# A nanobody against a MarR family regulator

Our target is a MarR family transcriptional regulator from Actinomycetota, possibly just one domain of it. The site is largely helical, with W18, P23, W26, A27 and L49 among its nonpolar residues and K51, Q92 and E94 among its polar ones.

Here is the target: MIDSARTEVEQGLYQSRWERATPTQWAFMSAMAIDNDAPSSMAELVTRLGKERTTDLSVNRRDLIRSGHIYTPERGFVAVTVPGMADFIARQGE

And here is the starting nanobody: QVQLQESGGGLVQAGGSLRLSCAASGNSFGLIVMGWYRQAPGKEREFVAAIMRGGSAKYADSVKGRFTISRDNAKNTVYLQMNSLKPEDTAVYYCASITIAYWGQGTQVTVSS

Predicted structure:
Amino acid sequence: MIDSARTEVEQGLYQSRWERATPTQWAFMSAMAIDNDAPSSMAELVTRLGKERTTDLSVNRRDLIRSGHIYTPERGFVAVTVPGMADFIARQGE
Amino acid sequence: QVQLQESGGGLVQAGGSLRLSCAASGNSFGLIVMGWYRQAPGKEREFVAAIMRGGSAKYADSVKGRFTISRDNAKNTVYLQMNSLKPEDTAVYYCASITIAYWGQGTQVTVSS
């Protein structure tokens, strides 16, 4: 019972963050979810999203950081801010 | 690489309904986020609706309540059910893989008064 109630609250939080994201942000984060909980390199994301260079993703990266969806754990990498969000995103693409 | 083929466009009277289909194939990742855009003569292409493979959907404000996006993942087909059509909905409708920013050739929808 307690675990079910906690699980429902967590799913509600993921769903709320998901619904606020734009379809382009869905695409970006779906590309990140390939790496599960590990940070994603911007170079890999460029390839996955069919872009030519990392600057093609600069606006999306900036907007996702500003909205609190992702952060920069080190230069050239991004990761989801909320634990468990990568798994939630992967399930949306199943 | 993805391949997209739209169908179902045509001429319909205002207030009528039309269902667009998009047969998709190719890289499974490219099919995760799919959608519809439209472009009226002399205007920029605009977002209409998007759907995740898992079913989550999002709509432009101008079509909410009138249009429904859906997909059949077994057939790799994305649909746009358009109800209560208005002359303002007249446009070429493009199926899109939003994941990789790729659009099909488009299908014409014309709504007459």

Numbering runs sequentially along each chain, with no antibody scheme. Every structure and every effect on binding we discuss is calculated, and none is measured. A script picks the swaps, always in the binder, and each trial is compared with the incumbent, the best design up to that point.

## Around target K51 and W18

Trial 1 is A101D, and it is predicted to strengthen binding. The binder's A101, in CDR3, only grazes target K51, whereas aspartate forms a salt bridge with it. Pairing a carboxylate with that positive charge plausibly turns an idle position into a useful one. We carry D101 forward.

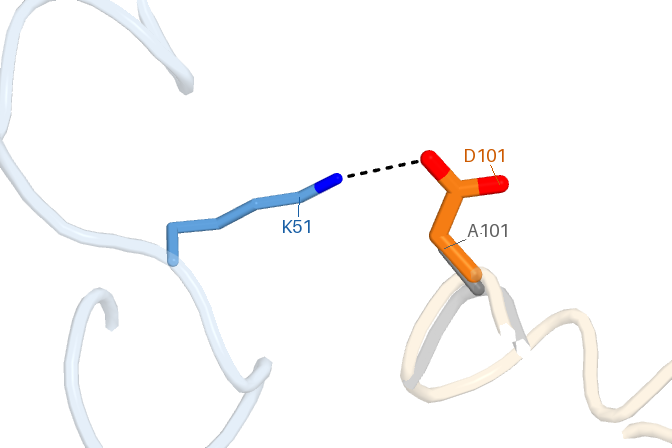
A101D beside target K51, with the old side chain in gray, the new one in orange and the target in blue. Here and below, any dashes link polar atoms that lie close in one sampled model; the discussion ignores those that don't recur across predictions.

Trial 2, S56T in CDR2, is level with the incumbent by the score. Serine hydrogen-bonds to target W18 and Q92. Threonine keeps the bond to Q92, loses the one to W18 and leans against W26. The trade looks even, and serine stays.

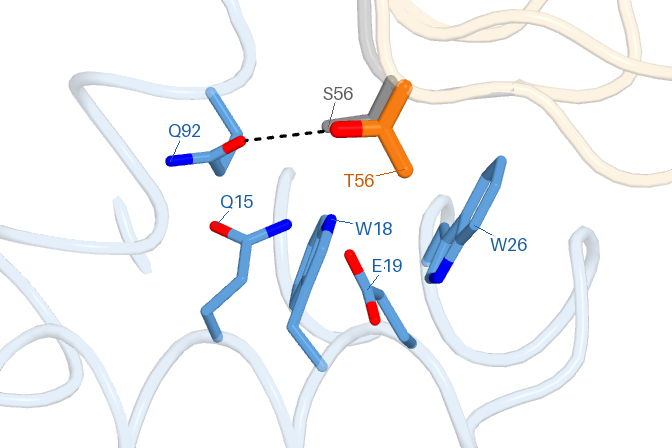
S56T with target Q15, W18, E19, W26 and Q92.

## CDR3 at target P23 and L49

In trial 3, I98K is predicted to destabilize the complex severely. The binder's isoleucine rests against target P23, while lysine only brushes P23, T24 and A27. A branched hydrocarbon suits a proline ring, and the likely cost is replacing that fit with a flexible chain whose charge finds no partner.

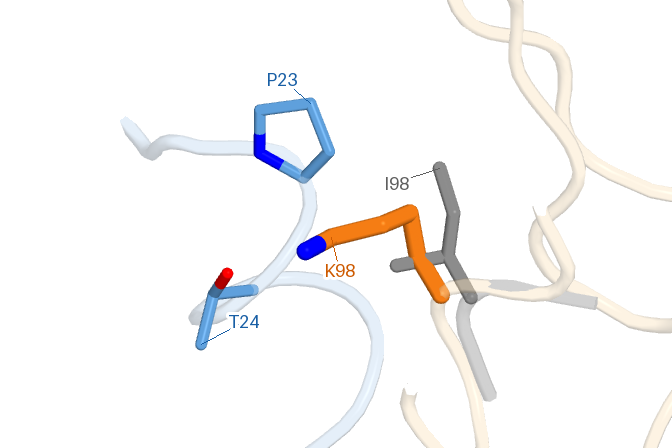
I98K with target P23 and T24.

Trial 4 brings I100Y, with no appreciable change in predicted binding. Either side chain lies against target L49. Elsewhere, binder R53 loses touch with target E94, and binder S56 loses its hydrogen bond to W18. The position seems to accept a ring without profiting from it, so I100 remains.

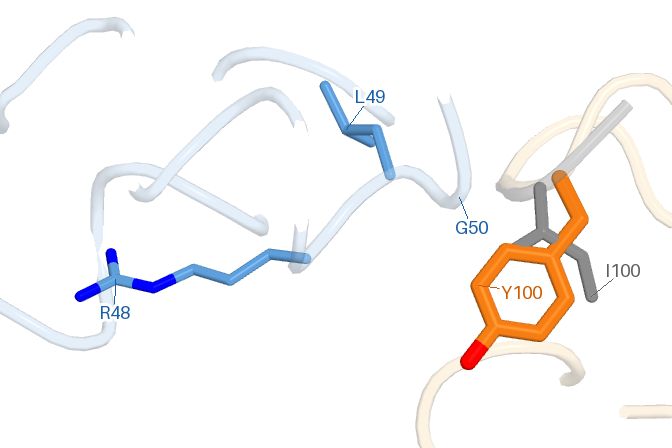
I100Y with target R48, L49 and G50.

## CDR2 along target Q92 and W26

Trial 5, G54S, is superior by the score. In the incumbent, the binder's glycine makes backbone-to-backbone hydrogen bonds with target Q92 and E94. Serine keeps the backbone bond to Q92, drops the one to E94, and adds further hydrogen bonding and close contact with Q92.

The neighbors adjust too. Binder I32 now meets target G93, but binder R53 loses its bond to the G93 backbone, and binder S56 loses its bonds to W18 and Q92. The closer hold on Q92 may outweigh those losses. Our incumbent is now A101D+G54S.

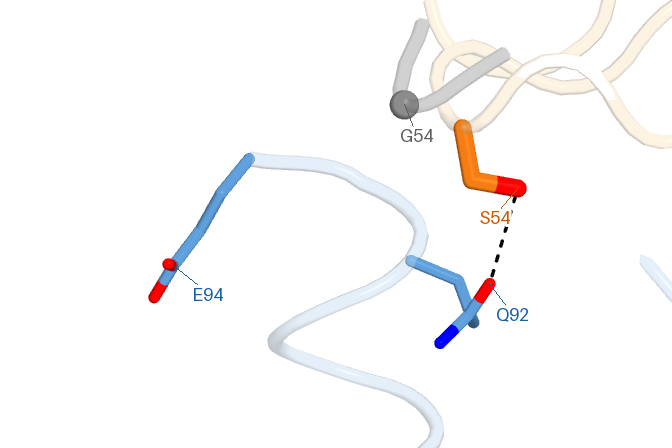
G54S with target Q92 and E94.

Trial 6 returns to S56T on this new background, and the predicted stability of the complex is about the same. Serine now lies against target W26. Threonine does likewise and adds a hydrogen bond to target Q15, which brings no evident benefit. We keep S56.

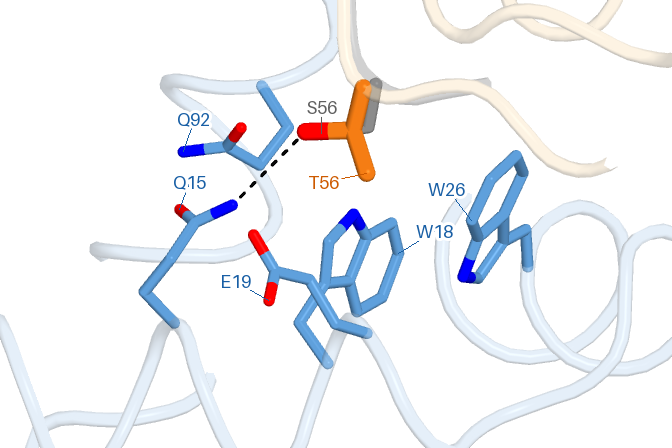
S56T with target Q15, W18, E19, W26 and Q92.

## Facing the target helix from P23 to A31

With trial 7, T99Y, binding is predicted to weaken sharply. The binder's T99, in CDR3, makes only glancing contact with target A27 and L49. Tyrosine presses against both, and against S30 and A31. But binder F29 loses its contacts with target S30, A31 and R48, so the new ring appears to displace one already using that surface.

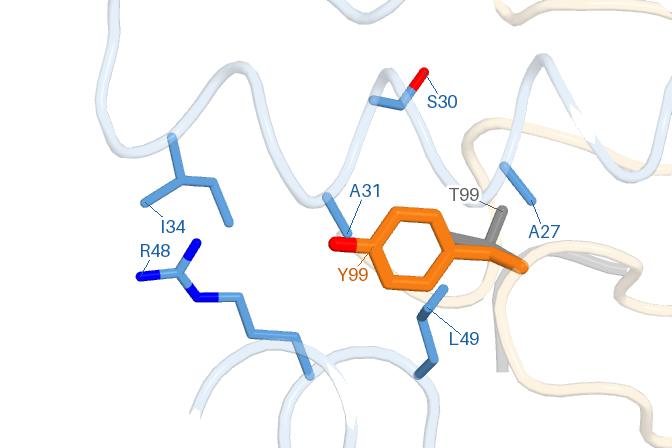
T99Y with target A27, S30, A31, I34, R48 and L49.

Trial 8 is A50E, in CDR2, and it is far inferior by the score. The binder's alanine sits against target P23. With glutamate, the complex cannot be modelled reliably, so we have no new contacts to read. A longer, charged side chain is presumably hard to accommodate beside the proline ring.

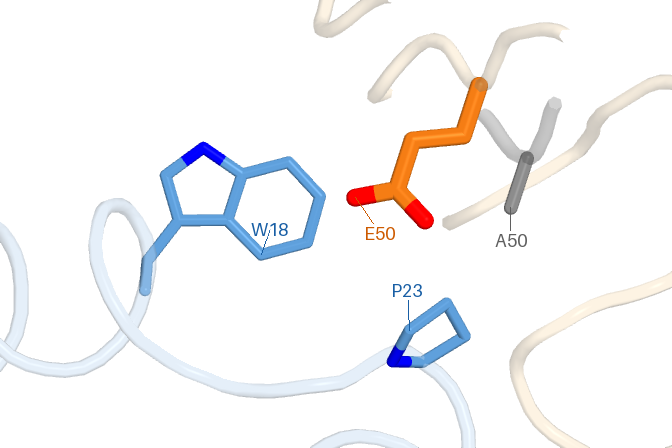
A50E with target W18 and P23.

T99V, in trial 9, is predicted to destabilize the complex greatly. Valine makes firmer contact with target A27 than threonine does, while binder V33 loses its own contact there. Notice that valine is nearly threonine's size, with a methyl in place of the hydroxyl. Bulk alone therefore cannot explain this position. The hydroxyl may matter, though the contacts do not show how.

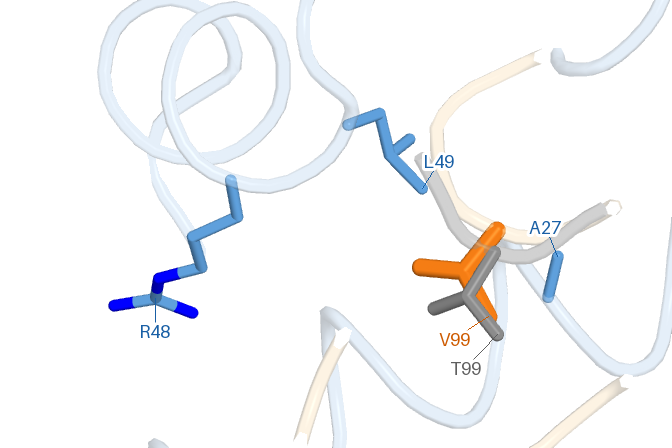
T99V with target A27, R48 and L49.

Trial 10 makes the CDR1 swap V33M, and the result is much inferior by the score. Valine touches target W26 and A27, and methionine reaches P23 as well. Binder F29 gains target L49, and binder R53 and S54 gain bonds to the backbone of target G93 and Q92, respectively. However, binder A50 leaves target P23, S56 leaves W26, and I98 leaves T24. The longer chain seems to unsettle its neighbors' fit.

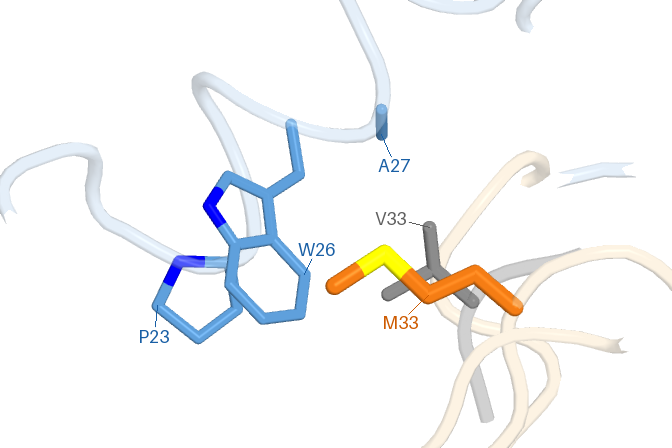
V33M with target P23, W26 and A27.

In trial 11, T99K is predicted to weaken binding drastically. Threonine's light touch on target A27 and L49 gives way to a complex with no dependable predicted arrangement. Taken with tyrosine and valine, this suggests the position needs something both small and polar.

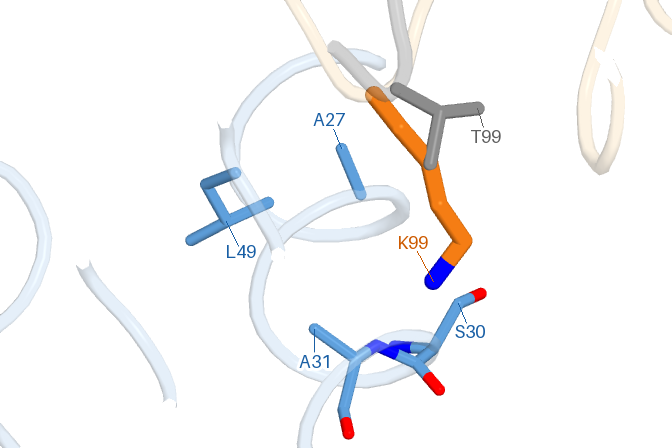
T99K with target A27, S30, A31 and L49.

## The target backbone at E19 and A21

Trial 12, K58P in CDR2, is predicted to destabilize the complex heavily. The binder's lysine hydrogen-bonds to the backbone of target E19 and A21 and lies along P23 and W26. The proline version cannot be placed on the target with confidence. Proline lacks both the reach and the hydrogen-bond donor, and it may also distort the binder's own backbone.

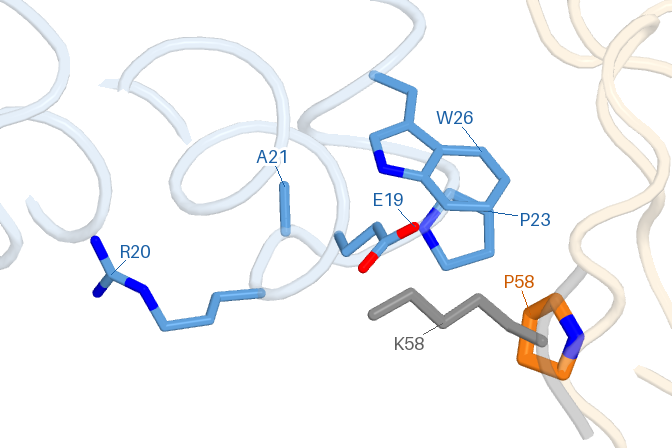
K58P with target E19, R20, A21, P23 and W26.

For trial 13 we have K58Q, which leaves predicted binding essentially unchanged. Glutamine loses the bond to target E19 but keeps the bond to the A21 backbone and the contacts with P23 and W26. We can infer that reach and a donor matter more here than positive charge. The incumbent keeps K58.

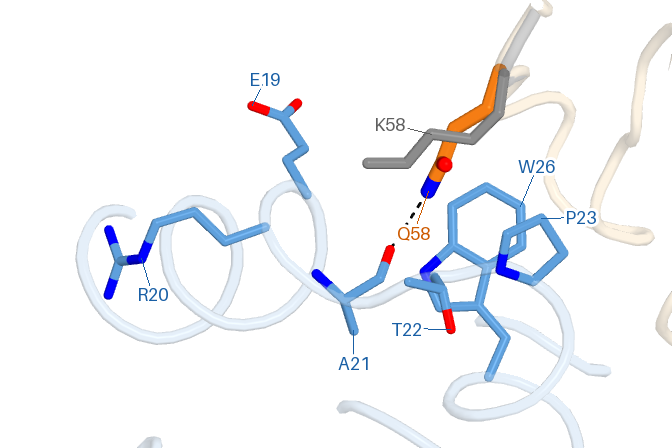
K58Q with target E19, R20, A21, T22, P23 and W26.

## Nonpolar contacts in CDR1 and CDR2

Trial 14 is F29I, and it is inferior by the score. The binder's phenylalanine spans target S30, A31, I34 and R48, while isoleucine holds only I34 and R48. Binder T99 and I100 settle against target A27 and L49, respectively, and binder I98 loses T24. The broad ring probably covers this patch in a way the smaller side chain cannot.

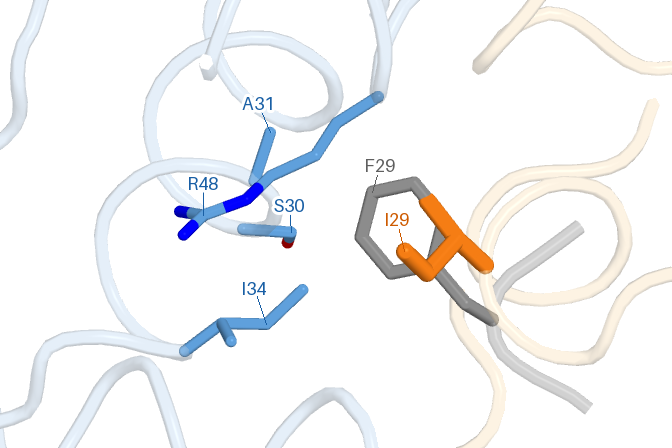
F29I with target S30, A31, I34 and R48.

M52H, in trial 15, is predicted to weaken binding substantially. Both residues contact target W18, W26 and Q92. Around them, binder V33 gains target P23, S56 bonds to W18, and T99 gains A27, while binder I32, R53 and I98 lose target G93, E94 and T24, respectively. These shifts offer no clear explanation. Flexible, nonpolar methionine may simply fit the tryptophans better than a rigid, polar ring.

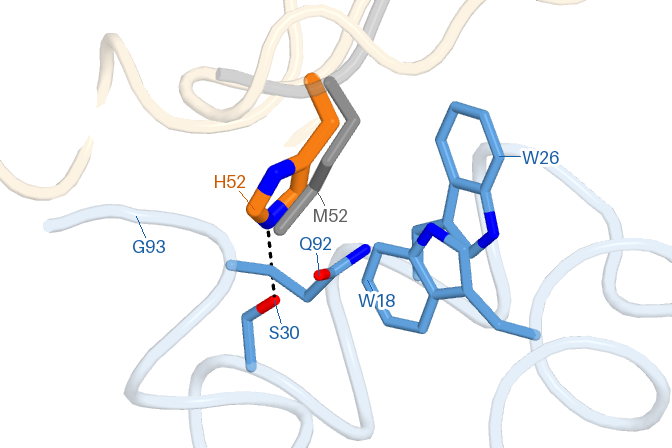
M52H with target W18, W26, S30, Q92 and G93.

## Beside target K51 and W26

Trial 16, D101N, ties with the incumbent by the score. The salt bridge to target K51 disappears, but asparagine hydrogen-bonds to the backbone of target G50 and nestles against G50 and K51. Binder I32 also picks up target S30. A neutral group of similar size can apparently stand in for the charge. D101 stays.

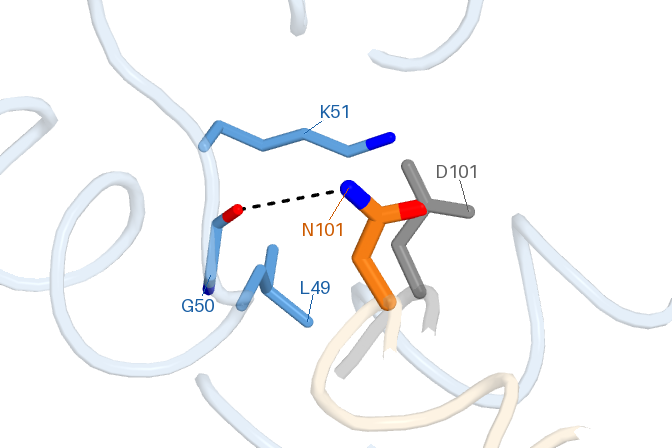
D101N with target L49, G50 and K51.

In trial 17, the CDR2 swap A57W is predicted neither to stabilize nor to destabilize the complex noticeably. Tryptophan, like alanine, only skims target W26, although binder R53 regains its bond to the target G93 backbone. The extra bulk probably points away from the interface, and we keep A57.

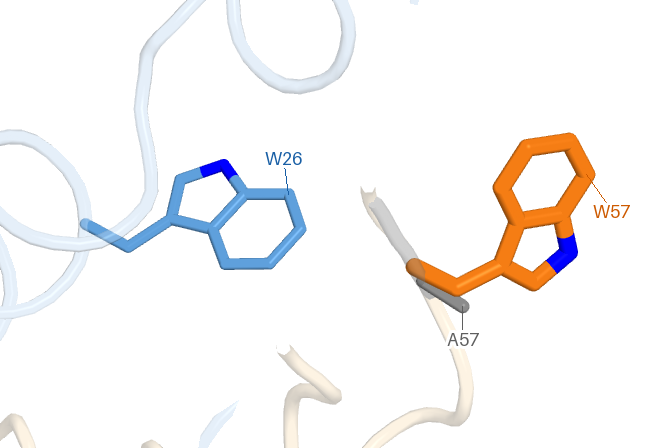
A57W with target W26.

Trial 18 is D101Q, and it is predicted to weaken binding greatly. The salt bridge with target K51 becomes a neutral hydrogen bond, and binder R53 again bonds to the target G93 backbone. Lost charge cannot be the whole story, since asparagine is tolerated. Glutamine's extra methylene may place its amide poorly, and it lacks asparagine's bond to target G50.

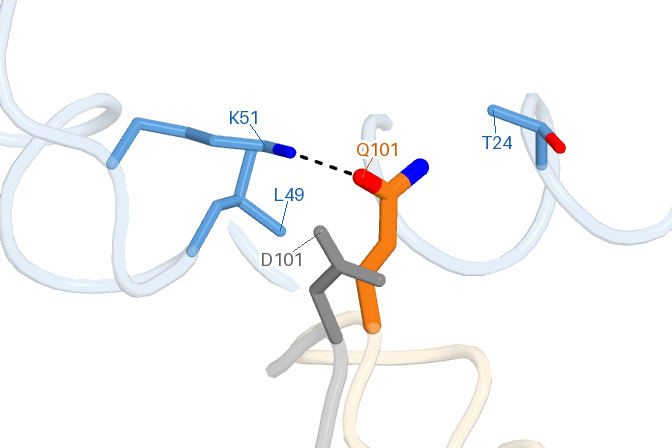
D101Q with target T24, L49 and K51.

## What this target wants from a binder

The best design overall is A101D+G54S. It is far superior to the starting nanobody by the score, and its interface is modelled with confidence.

Its sequence is: QVQLQESGGGLVQAGGSLRLSCAASGNSFGLIVMGWYRQAPGKEREFVAAIMRSGSAKYADSVKGRFTISRDNAKNTVYLQMNSLKPEDTAVYYCASITIDYWGQGTQVTVSS

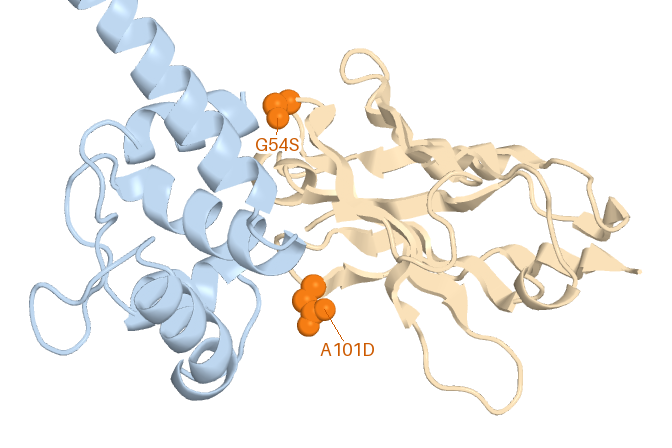
The whole final complex, with the target in pale blue, the binder in pale orange and the side chains changed by A101D+G54S as orange spheres.

The predictions favor a closely fitted nonpolar center. Target P23 is met by binder A50, I98 and framework F47, and target W26 by binder V33 and M52. Position 50 appears to need a small side chain, 33 and 98 branched hydrocarbons, and 52 a flexible nonpolar chain. At binder position 29, an aromatic ring is favored over target S30, A31, I34 and R48.

Around that center, they favor polar groups of suitable length: serine at binder position 54 for target Q92, lysine or glutamine at 58 for the target backbone near A21, and aspartate or asparagine at 101 beside target K51. Binder positions 56, 57 and 100 tolerate the swaps tried, without gain.

They argue against charge at binder positions 50 and 98, extra length at 33, histidine at 52, proline at 58 and glutamine at 101. They also favor leaving binder T99 alone: it makes little contact with the target, yet every replacement tried is predicted to weaken binding greatly.